Designing a minibinder against an IS3 family transposase

Our target was an IS3 family transposase from Lactobacillaceae: MAKHKLKRRFNTDRPFQKIATDVTEVRWGSQSIQERAYVTAYLDLYSGEVLSWNISLSPSVKFVVDPLNELINKRPNLAYRMVLHSDQGLQYQHAKFVKTLSKNHIIQSMSRKATCLDNAVIESFFRTLKVCTVHQTHYRTYEELKSAMIEFINYYNNKRIKQKLDGMTPVEFRKHAIQFIS

We started from this minibinder: DDDEEAYELAKREARKLARELGGFGGLTLEEFLALYEFRLMRRAERSGSSSSSSESRAREIVRRVREMLEGESDRDFAREIERILRSKPRRR

The predicted pose of the binder on its target:
Amino acid sequence: MAKHKLKRRFNTDRPFQKIATDVTEVRWGSQSIQERAYVTAYLDLYSGEVLSWNISLSPSVKFVVDPLNELINKRPNLAYRMVLHSDQGLQYQHAKFVKTLSKNHIIQSMSRKATCLDNAVIESFFRTLKVCTVHQTHYRTYEELKSAMIEFINYYNNKRIKQKLDGMTPVEFRKHAIQFIS
Amino acid sequence: DDDEEAYELAKREARKLARELGGFGGLTLEEFLALYEFRLMRRAERSGSSSSSSESRAREIVRRVREMLEGESDRDFAREIERILRSKPRRR
């Protein structure tokens, strides 16, 4: 069966229930292949919060597993299972990644990138990250670029308000919801 | 009350940013709003150090501008911003 596993849209009414992840590339300096960095994020589809992220020059399996472990450590005791959604990238098919998910009772969902709306949410986040950083400023070093992206992620989680979140930031919205669930 | 003056100032600042960005072309309204919000909130954080009143004012301005543009409560203004953002990119 070649059908997509996700018949539901990306809407969710509970934190830590549906998580989207992807990897994107950014460049600094002269924009050469040698001046590339990679960003990964685990995005909660409930609030839009970036629950964990990593920025690195090397897009290894460890690059995606380390922030996955951070997400798992942040996860409260839930009465429902978490679904982690990604594209079909080789990093998400790697035994270490798959074993980490199964060991922690996380359902793995994968789809083709161009045909899934849940992927669109994290792609939109990465687009906004780039518009606010690399599209506005020429960064001369990896450290400058990394610092700017971290600043944006912290703003996004802790300062950026959304009307659909009742005027709260993503972190505020998650914390408010957790009070009523647990 | 003072809400009308705050709206007019917010509109002027949004137009100014849109003109600065219009030379690059290709921004969607949502991308413009995200950048506008980020710059405004950063400015408020820096000018007020740890002042919550400065950030609260910036949050209110952001909410009002987003309401105008996404809620279509000021269609002429929304059309004006979209027109500016659709201008041709600068050649490099």

However plausible they sound, the structures and binding effects here were computed, not measured.

The first variant made E37W, F38I and R39S in the binder's second helix. On the target, Glu37 had paired with Arg160, Phe38 had nestled against Cys132, Phe152 and Tyr155, and Arg39 had hydrogen-bonded to Gln136. When these substitutions were modeled, the complex was greatly destabilized. No reliable binding arrangement emerged, so I can only suspect that those contacts were missed.

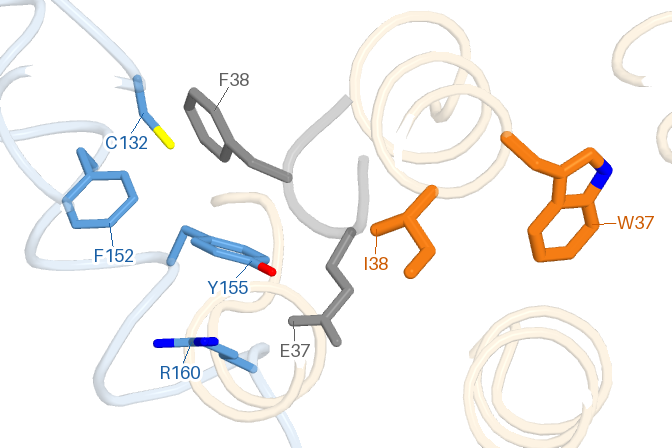
F38I and E37W overlaid on the starting pose, with old side chains gray, new ones orange, and target Cys132, Phe152, Tyr155 and Arg160 blue. Only one of the repeated predictions is pictured each time, with dashes for its possible hydrogen bonds; the discussion ignores those that don't recur across predictions.

Next came L35V and E37Q in the second helix and R59N in the third. Leu35 had touched target Cys132 and Gln136, while Glu37 and Arg59 had formed salt bridges with target Arg160 and Glu172. Swapping these in gave a stronger predicted binder, which became the running best. The binder shifted, Val35 met target Val131 and Cys132, and Asn59 let go. Gln37 hydrogen-bonded to the target backbone at Lys159 and Ile161, perhaps helping because an amide both donates and accepts hydrogen bonds.

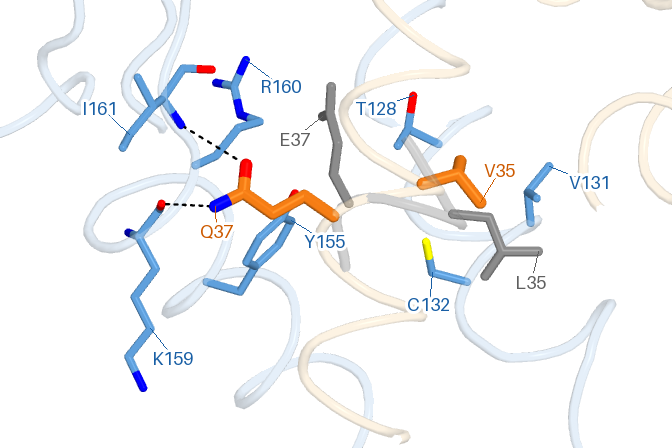
L35V and E37Q with target Val131, Cys132, Lys159 and Ile161.

Q37E then reversed that substitution, alongside E72G and R90P at loop positions without steady target contacts. My reading of the prediction is that binding weakened. Glu37 hydrogen-bonded to target Tyr155 but lost the backbone bonds, plausibly because a carboxylate has no hydrogen to donate.

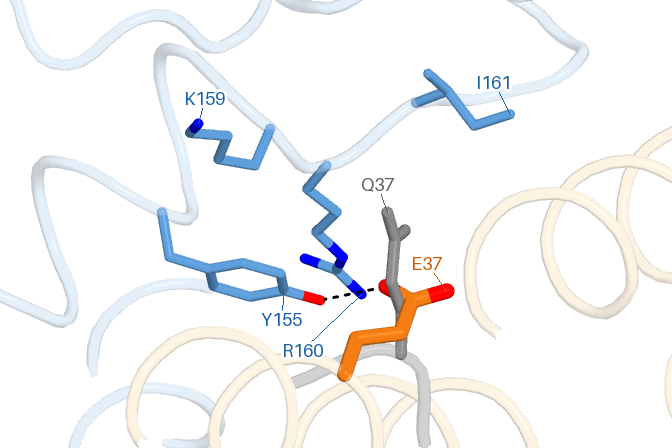
Q37E with target Tyr155, Lys159 and Ile161.

Another variant combined A34D with the loop substitutions F24H and E70P. Ala34's backbone had bonded to target Tyr155, Phe24 had touched target Val131 and His135, and Glu70 target Gln163. As for predicted binding, it ended up worse. Asp34 paired with target Arg160, but both loop positions lost contact, which may have outweighed the new salt bridge.

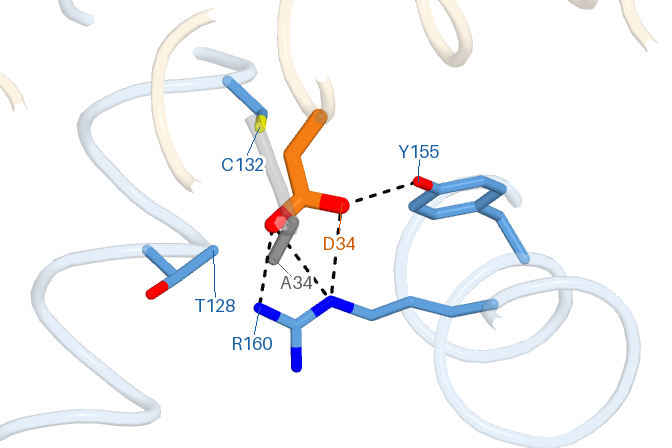
A34D with target Thr128, Tyr155 and Arg160.

L27I, V35F and P89R followed. Leu27, in a loop, had leaned on target Arg127, and Val35 on target Val131 and Cys132, while Pro89 had no steady partner. Predicted affinity for the target worsened. Phe35 additionally reached target Gln136, but Ile27 only grazed the surface, and binder Glu31 lost its hydrogen bond to target Ser124. The bulky ring may have disturbed neighboring contacts.

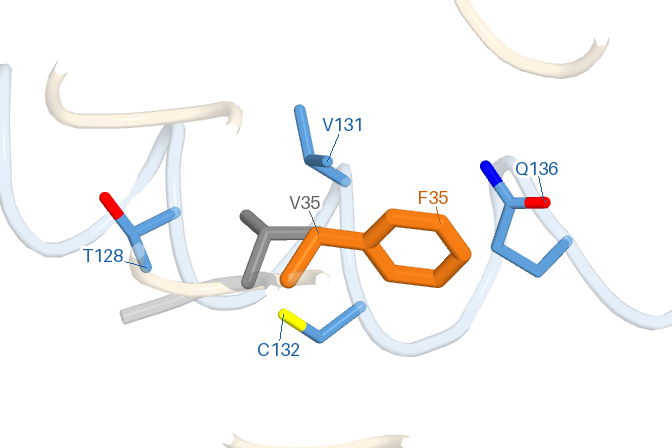
V35F with target Val131, Cys132 and Gln136.

L27S and V35F changed those same two contact residues, now with M41H, where the second helix's methionine had rested on target Tyr155 and Lys159. In this model, the binder appeared far worse at binding. His41 kept both partners and Phe35 touched target Cys132 and Gln136, but Ser27 lost contact, probably being too short to replace leucine.

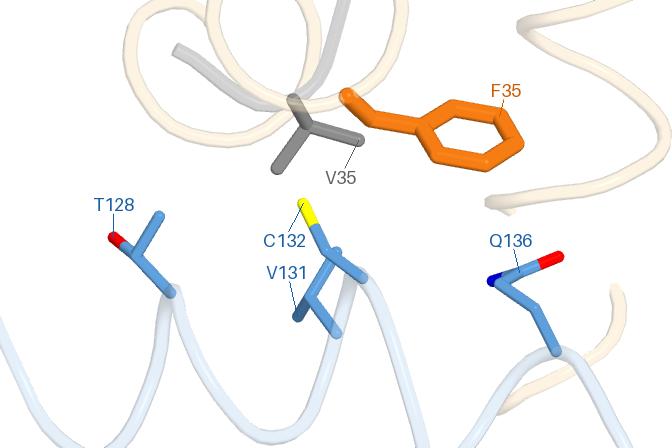
V35F beside target Thr128, Val131, Cys132 and Gln136.

Then came L21Q, A34T and Y36L. Leu21, in the first helix, had grazed target Val131, Ala34 had offered only its backbone bond, and Tyr36 had no lasting contact. Once these were modeled, the complex was stabilized, and this became the running best. Thr34 kept the bond and added contacts with target Thr128, Tyr156 and Arg160, while Gln21 and Leu36 stayed clear. Threonine's small branched side chain probably filled space that alanine had left, though it was never tested alone.

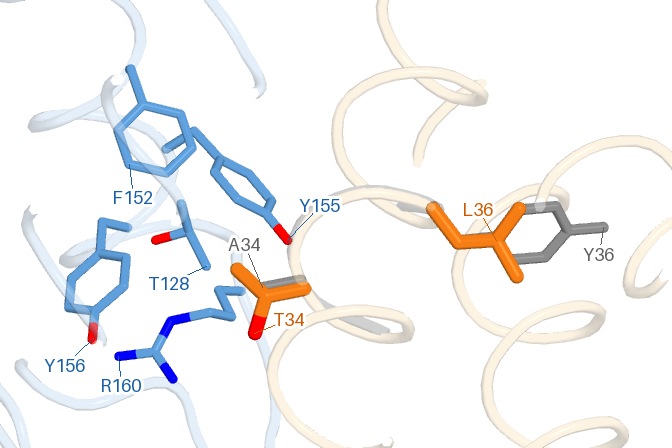
A34T and Y36L with target Thr128, Tyr155, Tyr156 and Arg160.

The next variant carried F24L, L27Y and E55W. Phe24 no longer had a steady partner, Leu27 lay against target Arg127, and Glu55, in the third helix, paired with target Lys159. With these swapped in, we had a much weaker predicted binder. The binder moved, Tyr27 met target Val131 and His135, and neither Leu24 nor Trp55 engaged. Losing the salt bridge likely contributed.

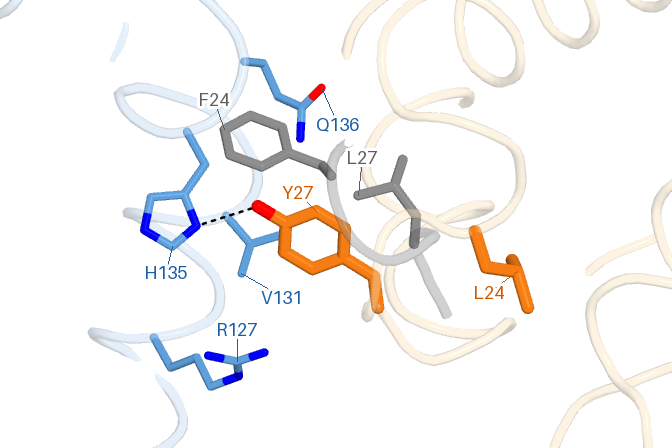
L27Y and F24L, with the old binder overlaid on the new pose, near target Arg127, Val131 and His135.

E8S, L27I and Q37E came together. Glu8, in the first helix, was off the interface, Leu27 touched target Arg127, and Gln37 bonded to target Tyr155 and the Lys159 backbone. My guess, from the model, is that binding weakened sharply. Ile27 switched to target Val131 and Glu37 lost the backbone bond, again suggesting that the amide suited this spot.

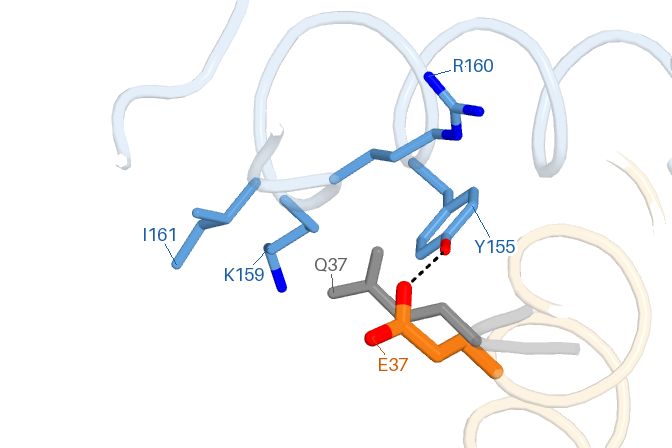
Q37E beside target Tyr155, Lys159 and Arg160.

Now consider L27Y, F38Q and R66T. Leu27 had touched target Arg127, Phe38 target Cys132, Phe152 and Tyr155, and the third helix's Arg66 target Gln163. As for this trio, the binder ended up binding far worse in the prediction. Tyr27 met target Val131 and Thr66 target Lys162 and Gln163, but Gln38 retained only target Tyr155. A polar amide was probably a poor replacement for a ring in that hydrophobic patch.

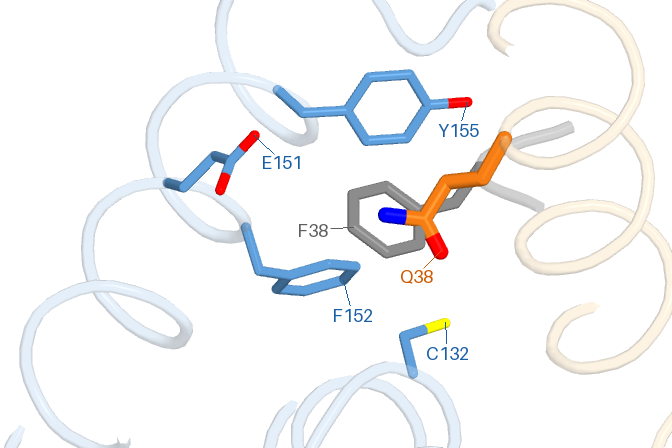
F38Q with target Cys132, Phe152 and Tyr155.

L17M, E30R and N59D changed one residue in each helix. Leu17 had brushed target Val131, Glu30 target Lys162, and Asn59 target Lys159 and Ile161. Computed affinity for the target worsened greatly. None of the new side chains held a contact. Arg30 may have been repelled by the target's nearby Arg160 and Lys162.

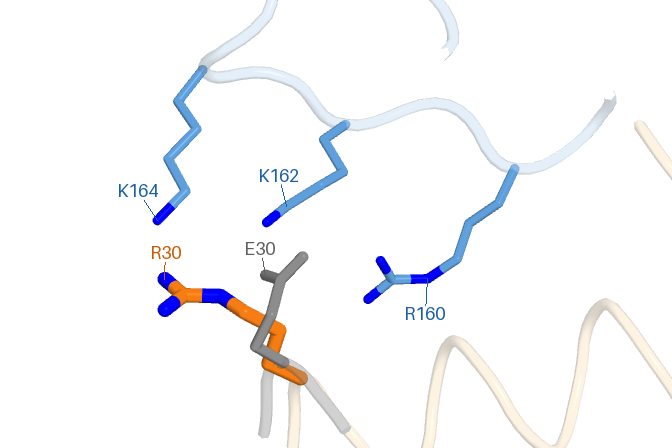
E30R with target Arg160, Lys162 and Lys164.

D1M, D2S and S49L all replaced loop residues with no steady hold on the target. In this model, they appeared to leave the binder better at binding, and they joined the running best. The new residues made no steady contacts either, so the contacts don't directly explain the gain. Elsewhere, binder Leu17 settled against target Val131, and binder Gln21 hydrogen-bonded to target His135.

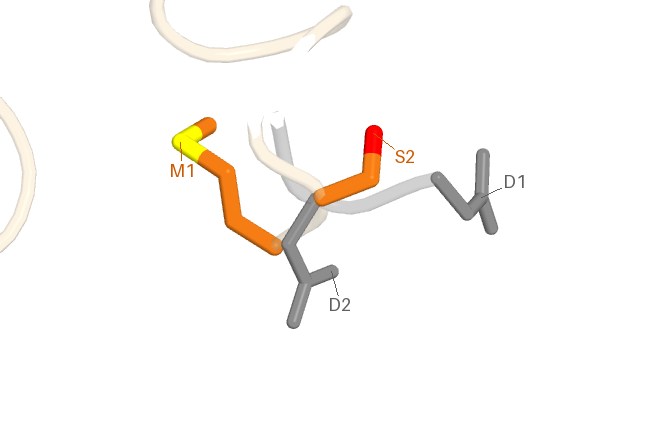
D1M and D2S, with the old binder overlaid on the new pose and no target residue near enough to draw.

L27I and V35F returned with E55S. Leu27 had touched target Arg127, Val35 target Thr128, Val131 and Cys132, and Glu55 target Lys159. When this variant was modeled, the complex was strongly destabilized. Ile27 lost contact, Phe35 traded target Thr128 for Gln136, and Ser55 only skimmed the lysine. Extra bulk and a missing negative charge may both have hurt.

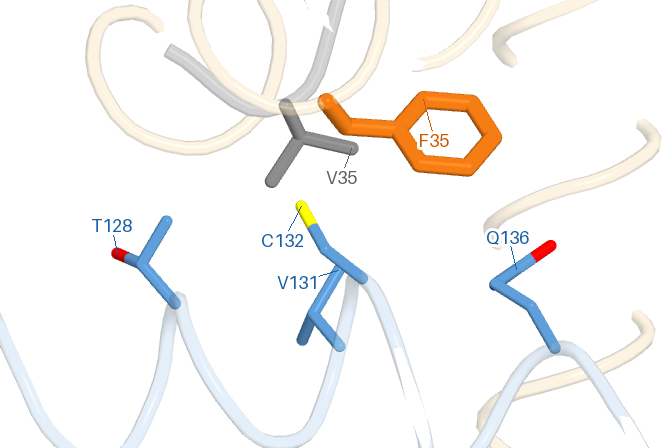
V35F near target Thr128, Val131, Cys132 and Gln136.

Q21H, T34Y and R66H followed. Gln21 had bonded to target His135, Thr34 had sat among target Thr128, Tyr155, Tyr156 and Arg160, and Arg66 had touched target Gln163. Swapping them in left a far weaker predicted binder. Both histidines kept the old partners. Tyr34 hydrogen-bonded to target Arg160 and reached Lys162 but abandoned Thr128 and Tyr156, suggesting it was too large for threonine's niche.

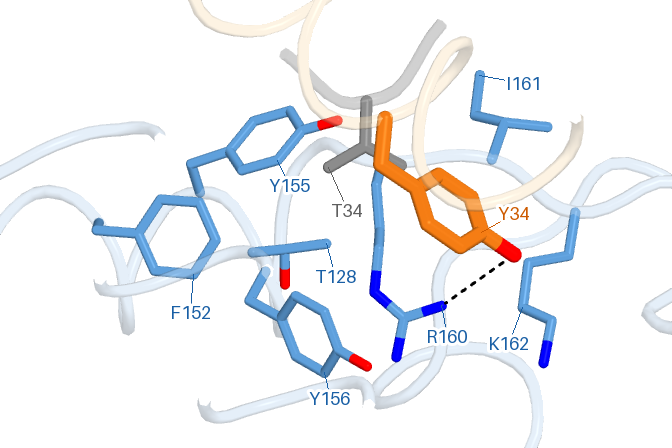
T34Y with target Thr128, Tyr156, Arg160 and Lys162.

Another variant made E20Q, L27Y and N59W. The first helix's Glu20 had brushed target His135 and Gln136, Leu27 had touched target Arg127, and Asn59 target Ile161. My reading is that predicted binding weakened greatly. Gln20 disengaged, Tyr27 moved to target Val131, and Trp59 to target Lys159. The binder shifted and its Leu17 and Gln21 lost their contacts, perhaps to accommodate the large rings.

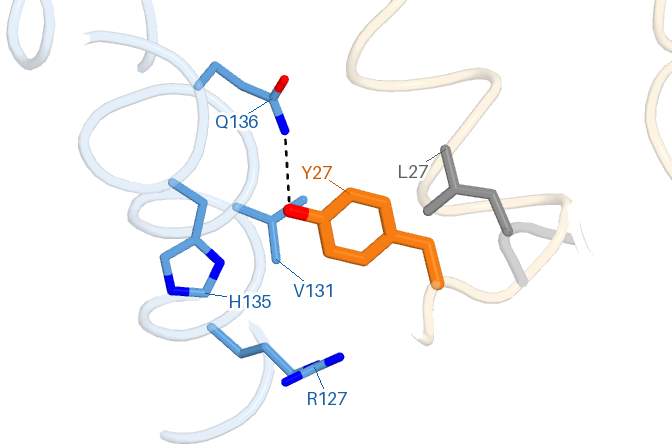
L27Y, with the old binder overlaid on the new pose, near target Arg127, Val131 and His135.

The overall best carried D1M, D2S, L21Q, A34T, L35V, Y36L, E37Q, S49L and R59N. It had a confidently modeled interface and was predicted to bind far better than the start: MSDEEAYELAKREARKLAREQGGFGGLTLEEFLTVLQFRLMRRAERSGLSSSSSESRANEIVRRVREMLEGESDRDFAREIERILRSKPRRR

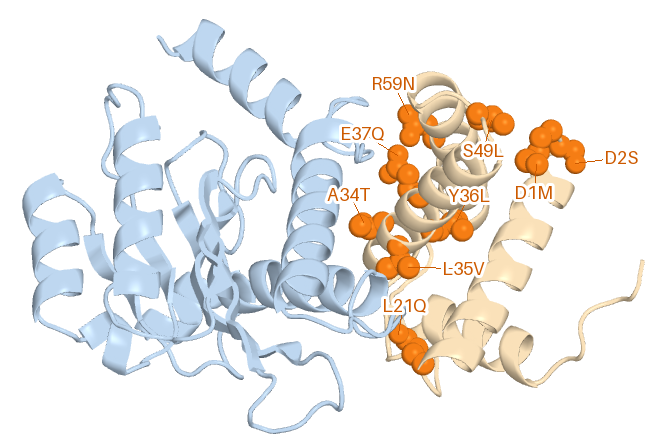
The whole final complex, with the target pale blue, the binder pale orange and the changed side chains as orange spheres.

So what did this target want? The predictions favored an interface carried by the binder's second helix: aromatic Phe38 against target Cys132, Phe152 and Tyr155, compact Thr34 and Val35 around target Thr128, and neutral Gln37 beside target Tyr155. They also favored keeping acidic Glu31 and Glu55 opposite target Arg127 and Lys159, with binder Leu27 against that same arginine. They disfavored large rings at binder positions 27, 34 and 35, acids at 34 and 37, arginine at 30, and losing the ring at 38. Because substitutions always came in groups, each of these preferences remains an inference.